# Designing a minibinder against a CdiI C-terminal domain

A surface of strands and loops, with greasy side chains scattered among charged ones, poses a chemical problem. A binder must cover the nonpolar patches and pair with exposed backbone without burying an unpartnered charge. Here that surface belonged to a CdiI C-terminal domain-containing protein from Parvibaculum. All structures and outcomes below were computed, and none was tested experimentally.

Target sequence: MVLGFQPEMDFQRLIGWKLSEVTVDKCHVMFFFNNNHDLLNVADRFSYRSADGSCCYTYEIYGERQFLDVAAILWTAISDVEIVSRSELKLVFETGASISIFDNPRFRSWWFMPVTENGRKLWISDKDLDELTDEEIAAGAGTGQGSAGS

Starting binder, 69 residues: LLIDLAELRKKAAENGGKVTVLFYDPEENTVIIATFEDISADEIPDPPPDFDPDDPDALPRVRIRKVKL

The two are predicted to dock like this:
């Protein structure tokens, strides 16, 4: 079984998503887009790089780093997406700043929940839900099956 | 602008569990609003995977948003 960002996943629907709020709790960083309708959850870590590279950091939910800087990307839209590797998805904002979302193979570490006609639903979790345990599915993959498309 | 989450947690604990901090950007005429609500949440080695942002008991602890003045 291979989890993480698969090369056939199509994240192009994220282009144009405008960051409206970031929320941190004890287990997640939540990036809310499009006036808080669409949600990216991060449960392990992400990194940030400013447009000119002068500010870079990694936020680890289980780590000791307690700083967060998202001011430069609030109210900006995703302009490009790149699956850098099976472990990393890079989101570039229209300012040139970026965040990278990292996959942790040991637990559900990221998921996207866009709004649908039936409310906010899980869109994408991994390539093959048949390889997830019932606990993993209940934990955040949800029952909806998203497709990154091709 | 770096937001120091440990400092926000400390200030919230000193002020009854909640604090709001404002960061003004005079060039954009905008304000970043960081709101911390401290609820006696325990650290858990494995995060709960069933977080639901619409669940009132799972309300955010720090919210960071921007407004135009």

Initially, the binder's third strand paired with target V22 and V24, while its N-terminal loop and helix lay along target residues 66 to 71. Every trial mutated the reference, meaning the best design so far, and was compared with it.

## 1. P47V + F51W + K66Y

Taken as a set, P47V + F51W + K66Y appeared to strongly disfavor predicted binding. The variant had no reliable pose. Binder loop residues P47 and F51 had made no lasting contact, whereas K66, in the third strand, had lain against target L74 and W75 and hydrogen-bonded to both. A rigid tyrosine may have fitted poorly there, though the loop mutations could also have mattered.

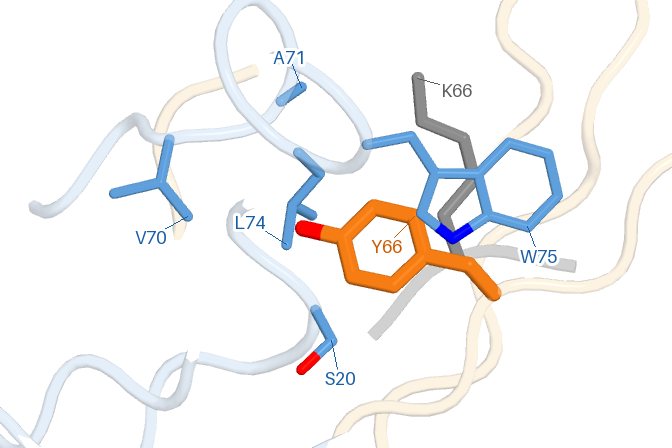
K66Y laid onto the earlier pose near target L74 and W75, with the old side chain gray, the new one orange and target residues blue. These views use one predicted model apiece and draw its polar contacts as dashes; the description keeps to bonds found in a majority of the models.

## 2. L2V + T30Y + P47M

When L2V + T30Y + P47M was introduced, the predicted complex was weaker. Binder L2 had rested on target D69, T30 in the second strand had grazed target W75, and P47 had no stable partner. The new pose was too uncertain to reveal a cause.

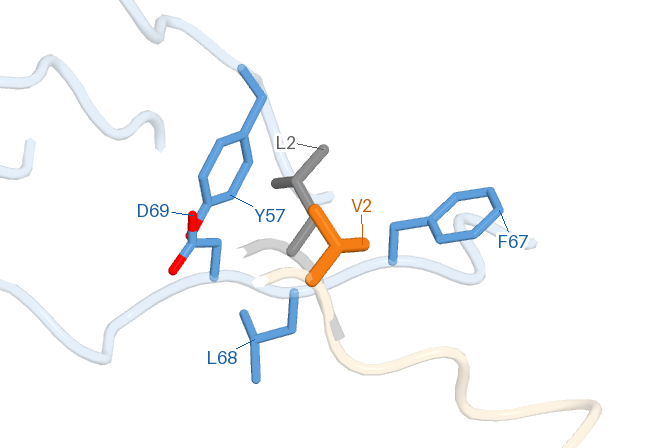
L2V beside target Y57, F67, L68 and D69.

## 3. P60H + V62I + K68E

With P60H + V62I + K68E, the binder was predicted to be tighter than the reference. All three sat in the third strand. H60 extended proline's light contact with target V24 to D25 and K26, I62 kept the backbone pairing with V24, and E68 still lay on target W75. Such small changes did not clearly explain the gain. This design became the reference.

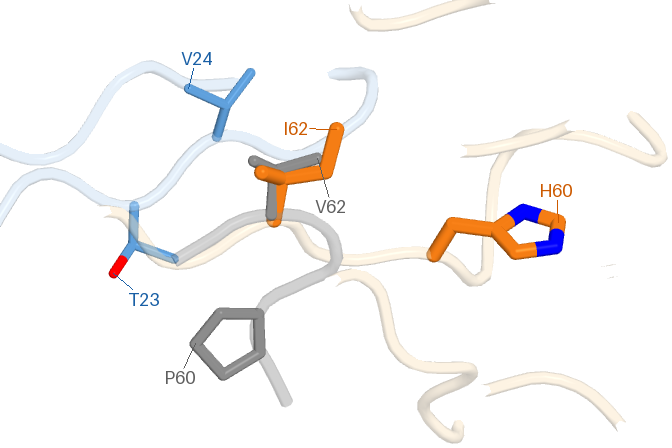
V62I and P60H beside target T23 and V24.

## 4. D55Q + H60F

Together, D55Q + H60F appeared to favor predicted binding. Binder loop residue 55 gave up its salt bridge to target K26, but F60 settled against target V24, D25 and K26, which histidine had only brushed. A nonpolar ring can cover both a valine and a lysine's hydrocarbon stem, which plausibly outweighed the lost ion pair. Both mutations were carried forward.

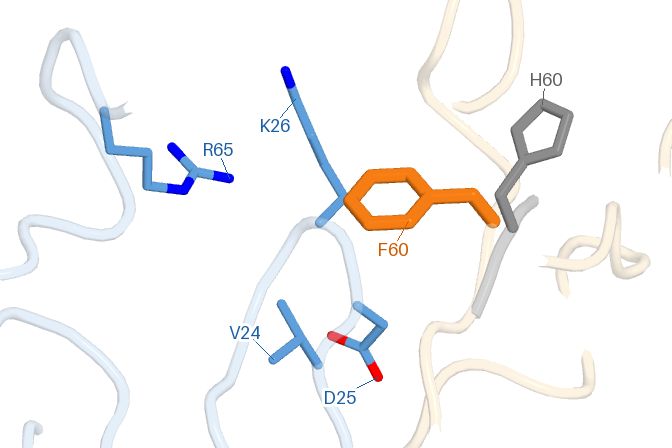
H60F beside target V24, D25, K26 and R65.

## 5. K11S + A41E

When K11S + A41E was introduced, the predicted complex was about as tight as before. Neither binder position, 11 in the helix or 41 in a loop, held a steady contact before or after. The reference was unchanged.

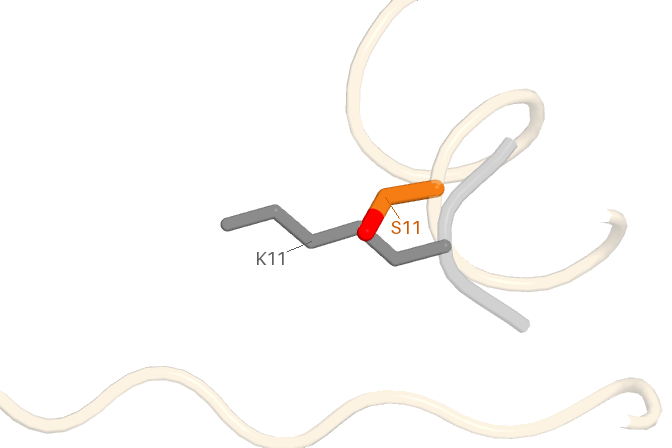
K11S, with no target residue close enough to be drawn.

## 6. L2W + D46K + K66L

L2W + D46K + K66L gave a far looser predicted binder, with no dependable pose. In the reference, L2 had contacted target F67, the backbone of loop residue D46 had hydrogen-bonded to target H28, and K66 had covered target L74 and W75. Added bulk, reversed charge or the lost lysine could each have been responsible.

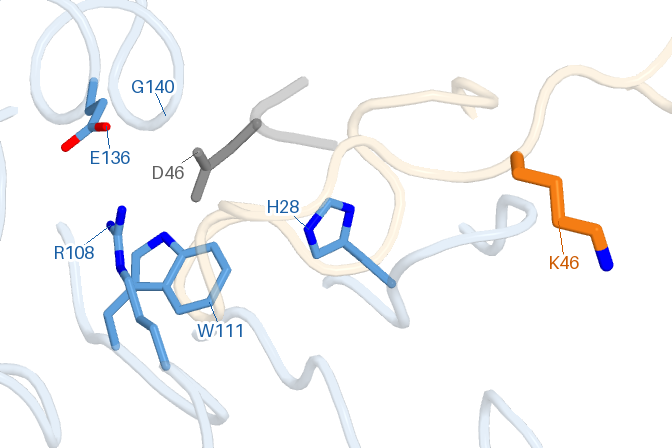
D46K laid onto the earlier pose near target H28, R108 and W111.

## 7. F60G + K66Y

As a pair, F60G + K66Y appeared to strongly disfavor predicted binding. Again the pose was unresolved. Glycine removed the ring covering target V24, D25 and K26, and tyrosine replaced the lysine on target L74 and W75. Both ends of the binder's third strand may therefore have lost their hold.

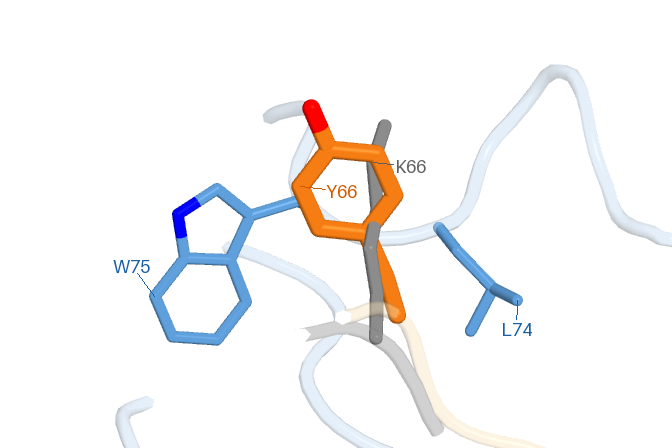
K66Y beside target L74 and W75.

## 8. R61S + I64K

When R61S + I64K was introduced, the predicted complex was much weaker. Binder I64 had paired with target V22 and nestled against target L68 and V70. K64 instead lay on target L74 and W75, while S61 touched target E21 as well as arginine's former partner, T23.

The strand had slipped by two residues: binder F60 now paired with target V24, and I62 with V22. The likely reason was the cost of burying a lysine's charge among nonpolar side chains.

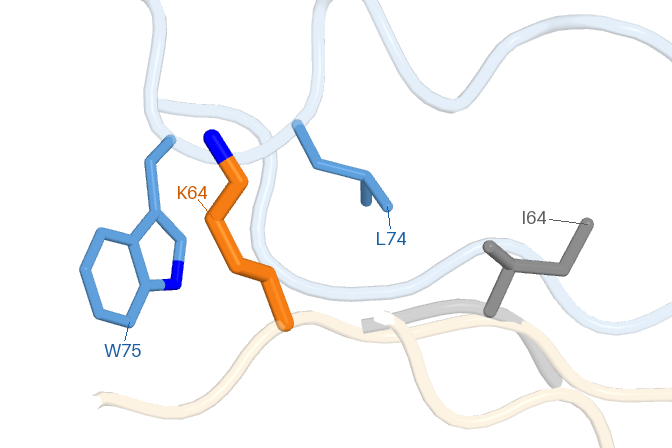
I64K near target L74 and W75, with the old binder laid onto the new pose.

## 9. I32T + D46G

I32T + D46G produced a looser predicted binder. In the binder's second strand, the smaller, polar threonine only skimmed target A71 and L74, which isoleucine had covered. G46 lost the hydrogen bond to target H28, and binder P48 and F51 left target C27 and K26, respectively. Glycine may have loosened the loop, and new contacts elsewhere apparently did not compensate.

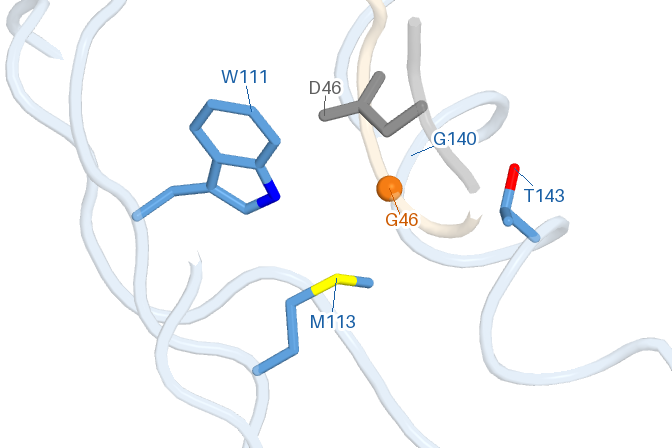
D46G near target W111 and M113, with the old binder laid onto the new pose.

## 10. I3E + L5M + R61L

In combination, I3E + L5M + R61L appeared to strongly disfavor predicted binding. Binder position 3 lost its backbone pairing with target L68. Helix position 5 lost its pairing with target Q66 and its contact with Y59, and the pose shifted. L61 still met target T23, so the N-terminal mutations seemed the likelier cause.

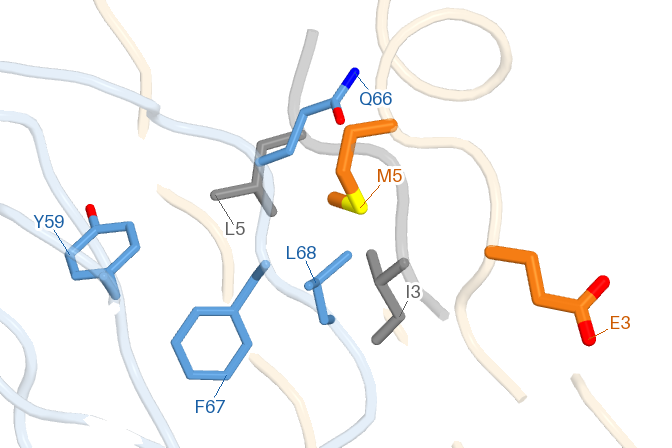
L5M and I3E beside target Y59, Q66, F67 and L68.

## 11. D4I + L5V + R63T

When D4I + L5V + R63T was introduced, the predicted complex was weaker. Binder position 4 left target F67, and position 5 left target Y59 and Q66. Valine is shorter than leucine and less suited to a helix, either of which could have contributed. In the third strand, T63 traded a salt bridge with target E21 for a hydrogen bond to T23.

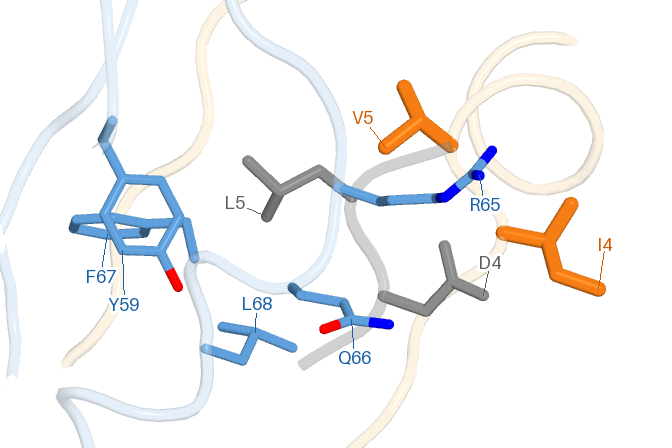
L5V and D4I beside target Y59, Q66, F67 and L68.

## 12. D46N + P48D + I64L

D46N + P48D + I64L yielded a looser predicted binder. In the binder's loop, N46 lost the hydrogen bond to target H28, D48 lost proline's contact with target C27, and F51 came away from target K26 and C27. L64 kept its pairing with target V22 and contact with L68, but no longer reached V70. Loop shape and side-chain branching may both have mattered.

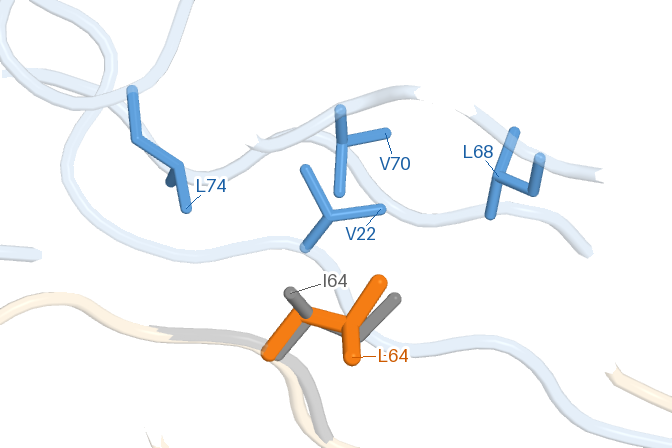
I64L beside target V22, L68, V70 and L74.

## 13. L1R + D38R + F60W

Taken together, L1R + D38R + F60W appeared to favor predicted binding. The binder's N-terminal R1 lost leucine's backbone hydrogen bond to target D69 and its close contact with A71. Position 38, in the second strand, stayed off the interface. W60 covered target V24, D25 and K26 as phenylalanine had, and binder P45 gained contact with target H28. The larger ring may have helped, but its effect was not isolated. This design became the reference.

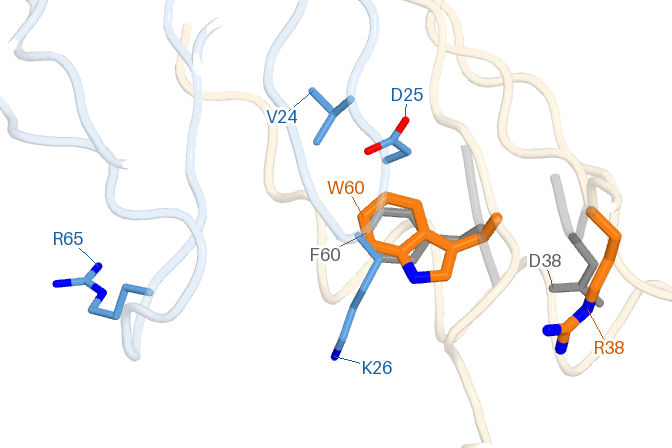
F60W and D38R, with target V24, D25, K26 and R65.

## 14. D4N + R9I + P47F

When D4N + R9I + P47F was introduced, the predicted complex was much weaker. N4 stayed on target F67, but I9, in the helix, could not replace arginine's hydrogen bond to target Q66. F47 reached target H28, while binder P45 lost its hydrogen bond there and I44 left target D25 and C27. Replacing the proline may have reshaped that loop.

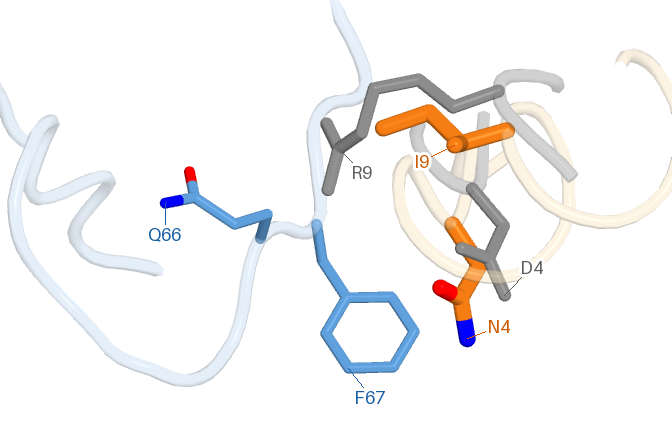
D4N and R9I beside target Q66 and F67.

## 15. I32L + R61L + K66Y

I32L + R61L + K66Y gave a far looser predicted binder, whose pose was uncertain. In the reference, I32 had covered target A71 and L74, R61 had met T23, and K66 had lain on L74 and W75. Every variant lacking K66 had fared much worse, suggesting that its long, flexible chain suited this spot, although it was never mutated alone.

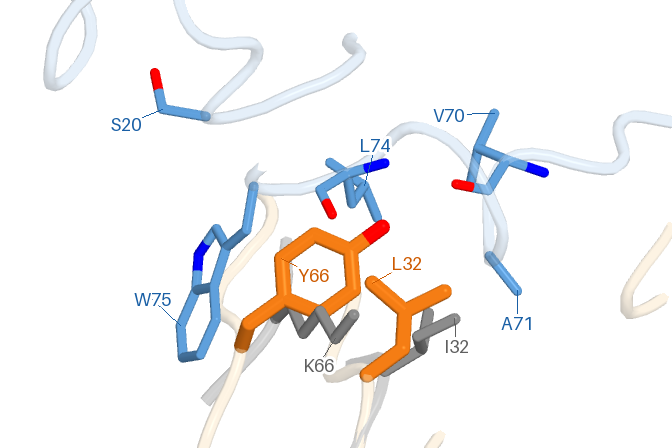
K66Y and I32L laid onto the earlier pose near target A71, L74 and W75.

## 16. R1L + Q55D + W60V

As a group, R1L + Q55D + W60V appeared to strongly disfavor predicted binding. Binder L1 regained its contacts with target D69 and A71, and D55 its salt bridge to target K26. However, V60 hardly reached target V24, D25 and K26, and binder I44 left D25. Since the other mutations restored contacts, losing the large ring was the most plausible cause.

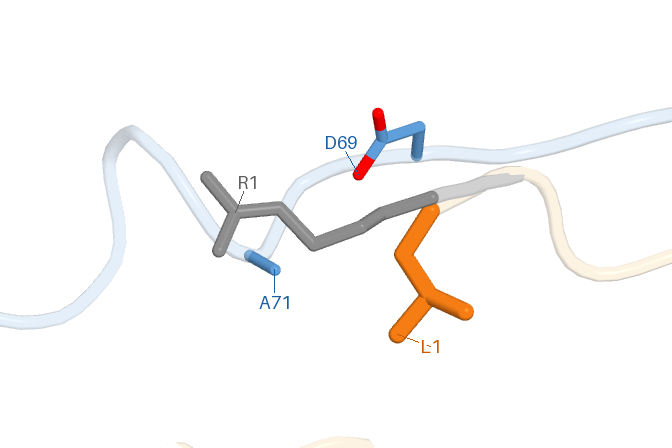
R1L beside target D69 and A71.

## 17. I3M + I44E

When I3M + I44E was introduced, the predicted complex was much weaker. M3 touched target L68 but lost the backbone pairing. Binder loop residue 44 moved from target D25 and C27 to K26, perhaps because glutamate was repelled by the aspartate. The pose shifted, pulling binder D4 off target F67 and L5 off Y59 and Q66.

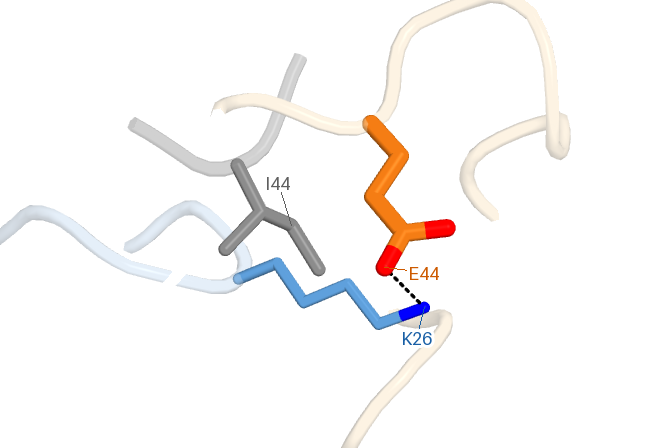
I44E near target K26, with the old binder laid onto the new pose.

## 18. L2I + F51H + D57N

L2I + F51H + D57N produced a far looser predicted binder. I2 kept target F67 and D69 but lost Y57. In the binder's loop, H51 only brushed target C27, where phenylalanine had covered K26 and C27, and N57 lost a faint contact with K26. The pose shifted, and binder I44 and P45 lost contacts too, suggesting that F51 had helped seat the loop.

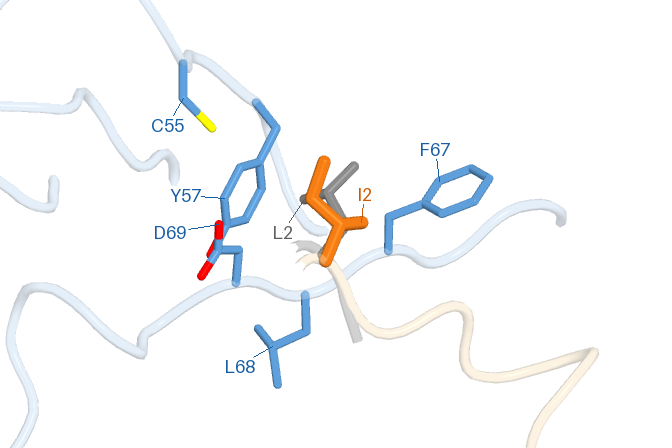
L2I beside target Y57, F67 and D69.

## What the target wants from a binder

The best design came from trial 13 and carried L1R + D38R + D55Q + P60W + V62I + K68E. It was predicted to bind far better than the starting design, with a confidently modelled interface.

Final sequence: RLIDLAELRKKAAENGGKVTVLFYDPEENTVIIATFERISADEIPDPPPDFDPDQPDALWRIRIRKVEL

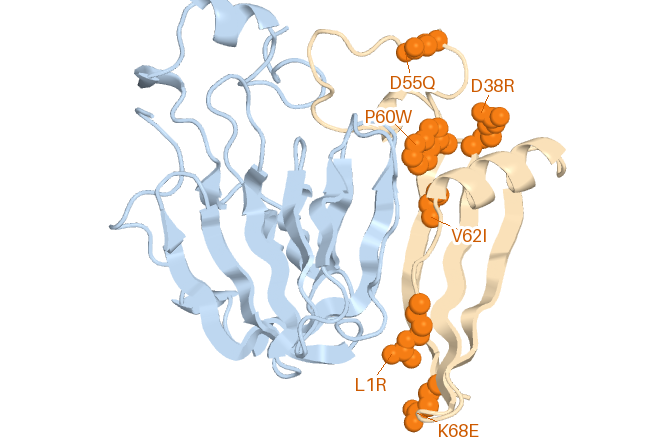
The final complex, with the target pale blue, the binder pale orange and side chains that differ from the start shown as orange spheres.

Because mutations came in groups, each preference is an inference. The predictions favored a strand paired with target V22 and V24 through binder I64 and I62. Along it, they favored a large aromatic ring at 60 over target V24, D25 and K26, an arginine at 63 opposite target E21, and a lysine at 66 across target L74 and W75. Nearby, nonpolar I32 covered target A71 and L74.

On one flank, the predictions favored keeping binder L2 against target Y57 and F67, I3 and L5 paired with target L68 and Q66, and R9 hydrogen-bonded to Q66. On the other, they favored a loop with nonpolar I44, P48 and F51 around target C27, and with D46, which in the final model bonded to target H28 and formed a salt bridge with R108.

The changes to avoid, by these predictions, were charge at binder positions 44 or 64, a small side chain at 60, replacement of L5 or K66, and disruption of the proline-rich loop.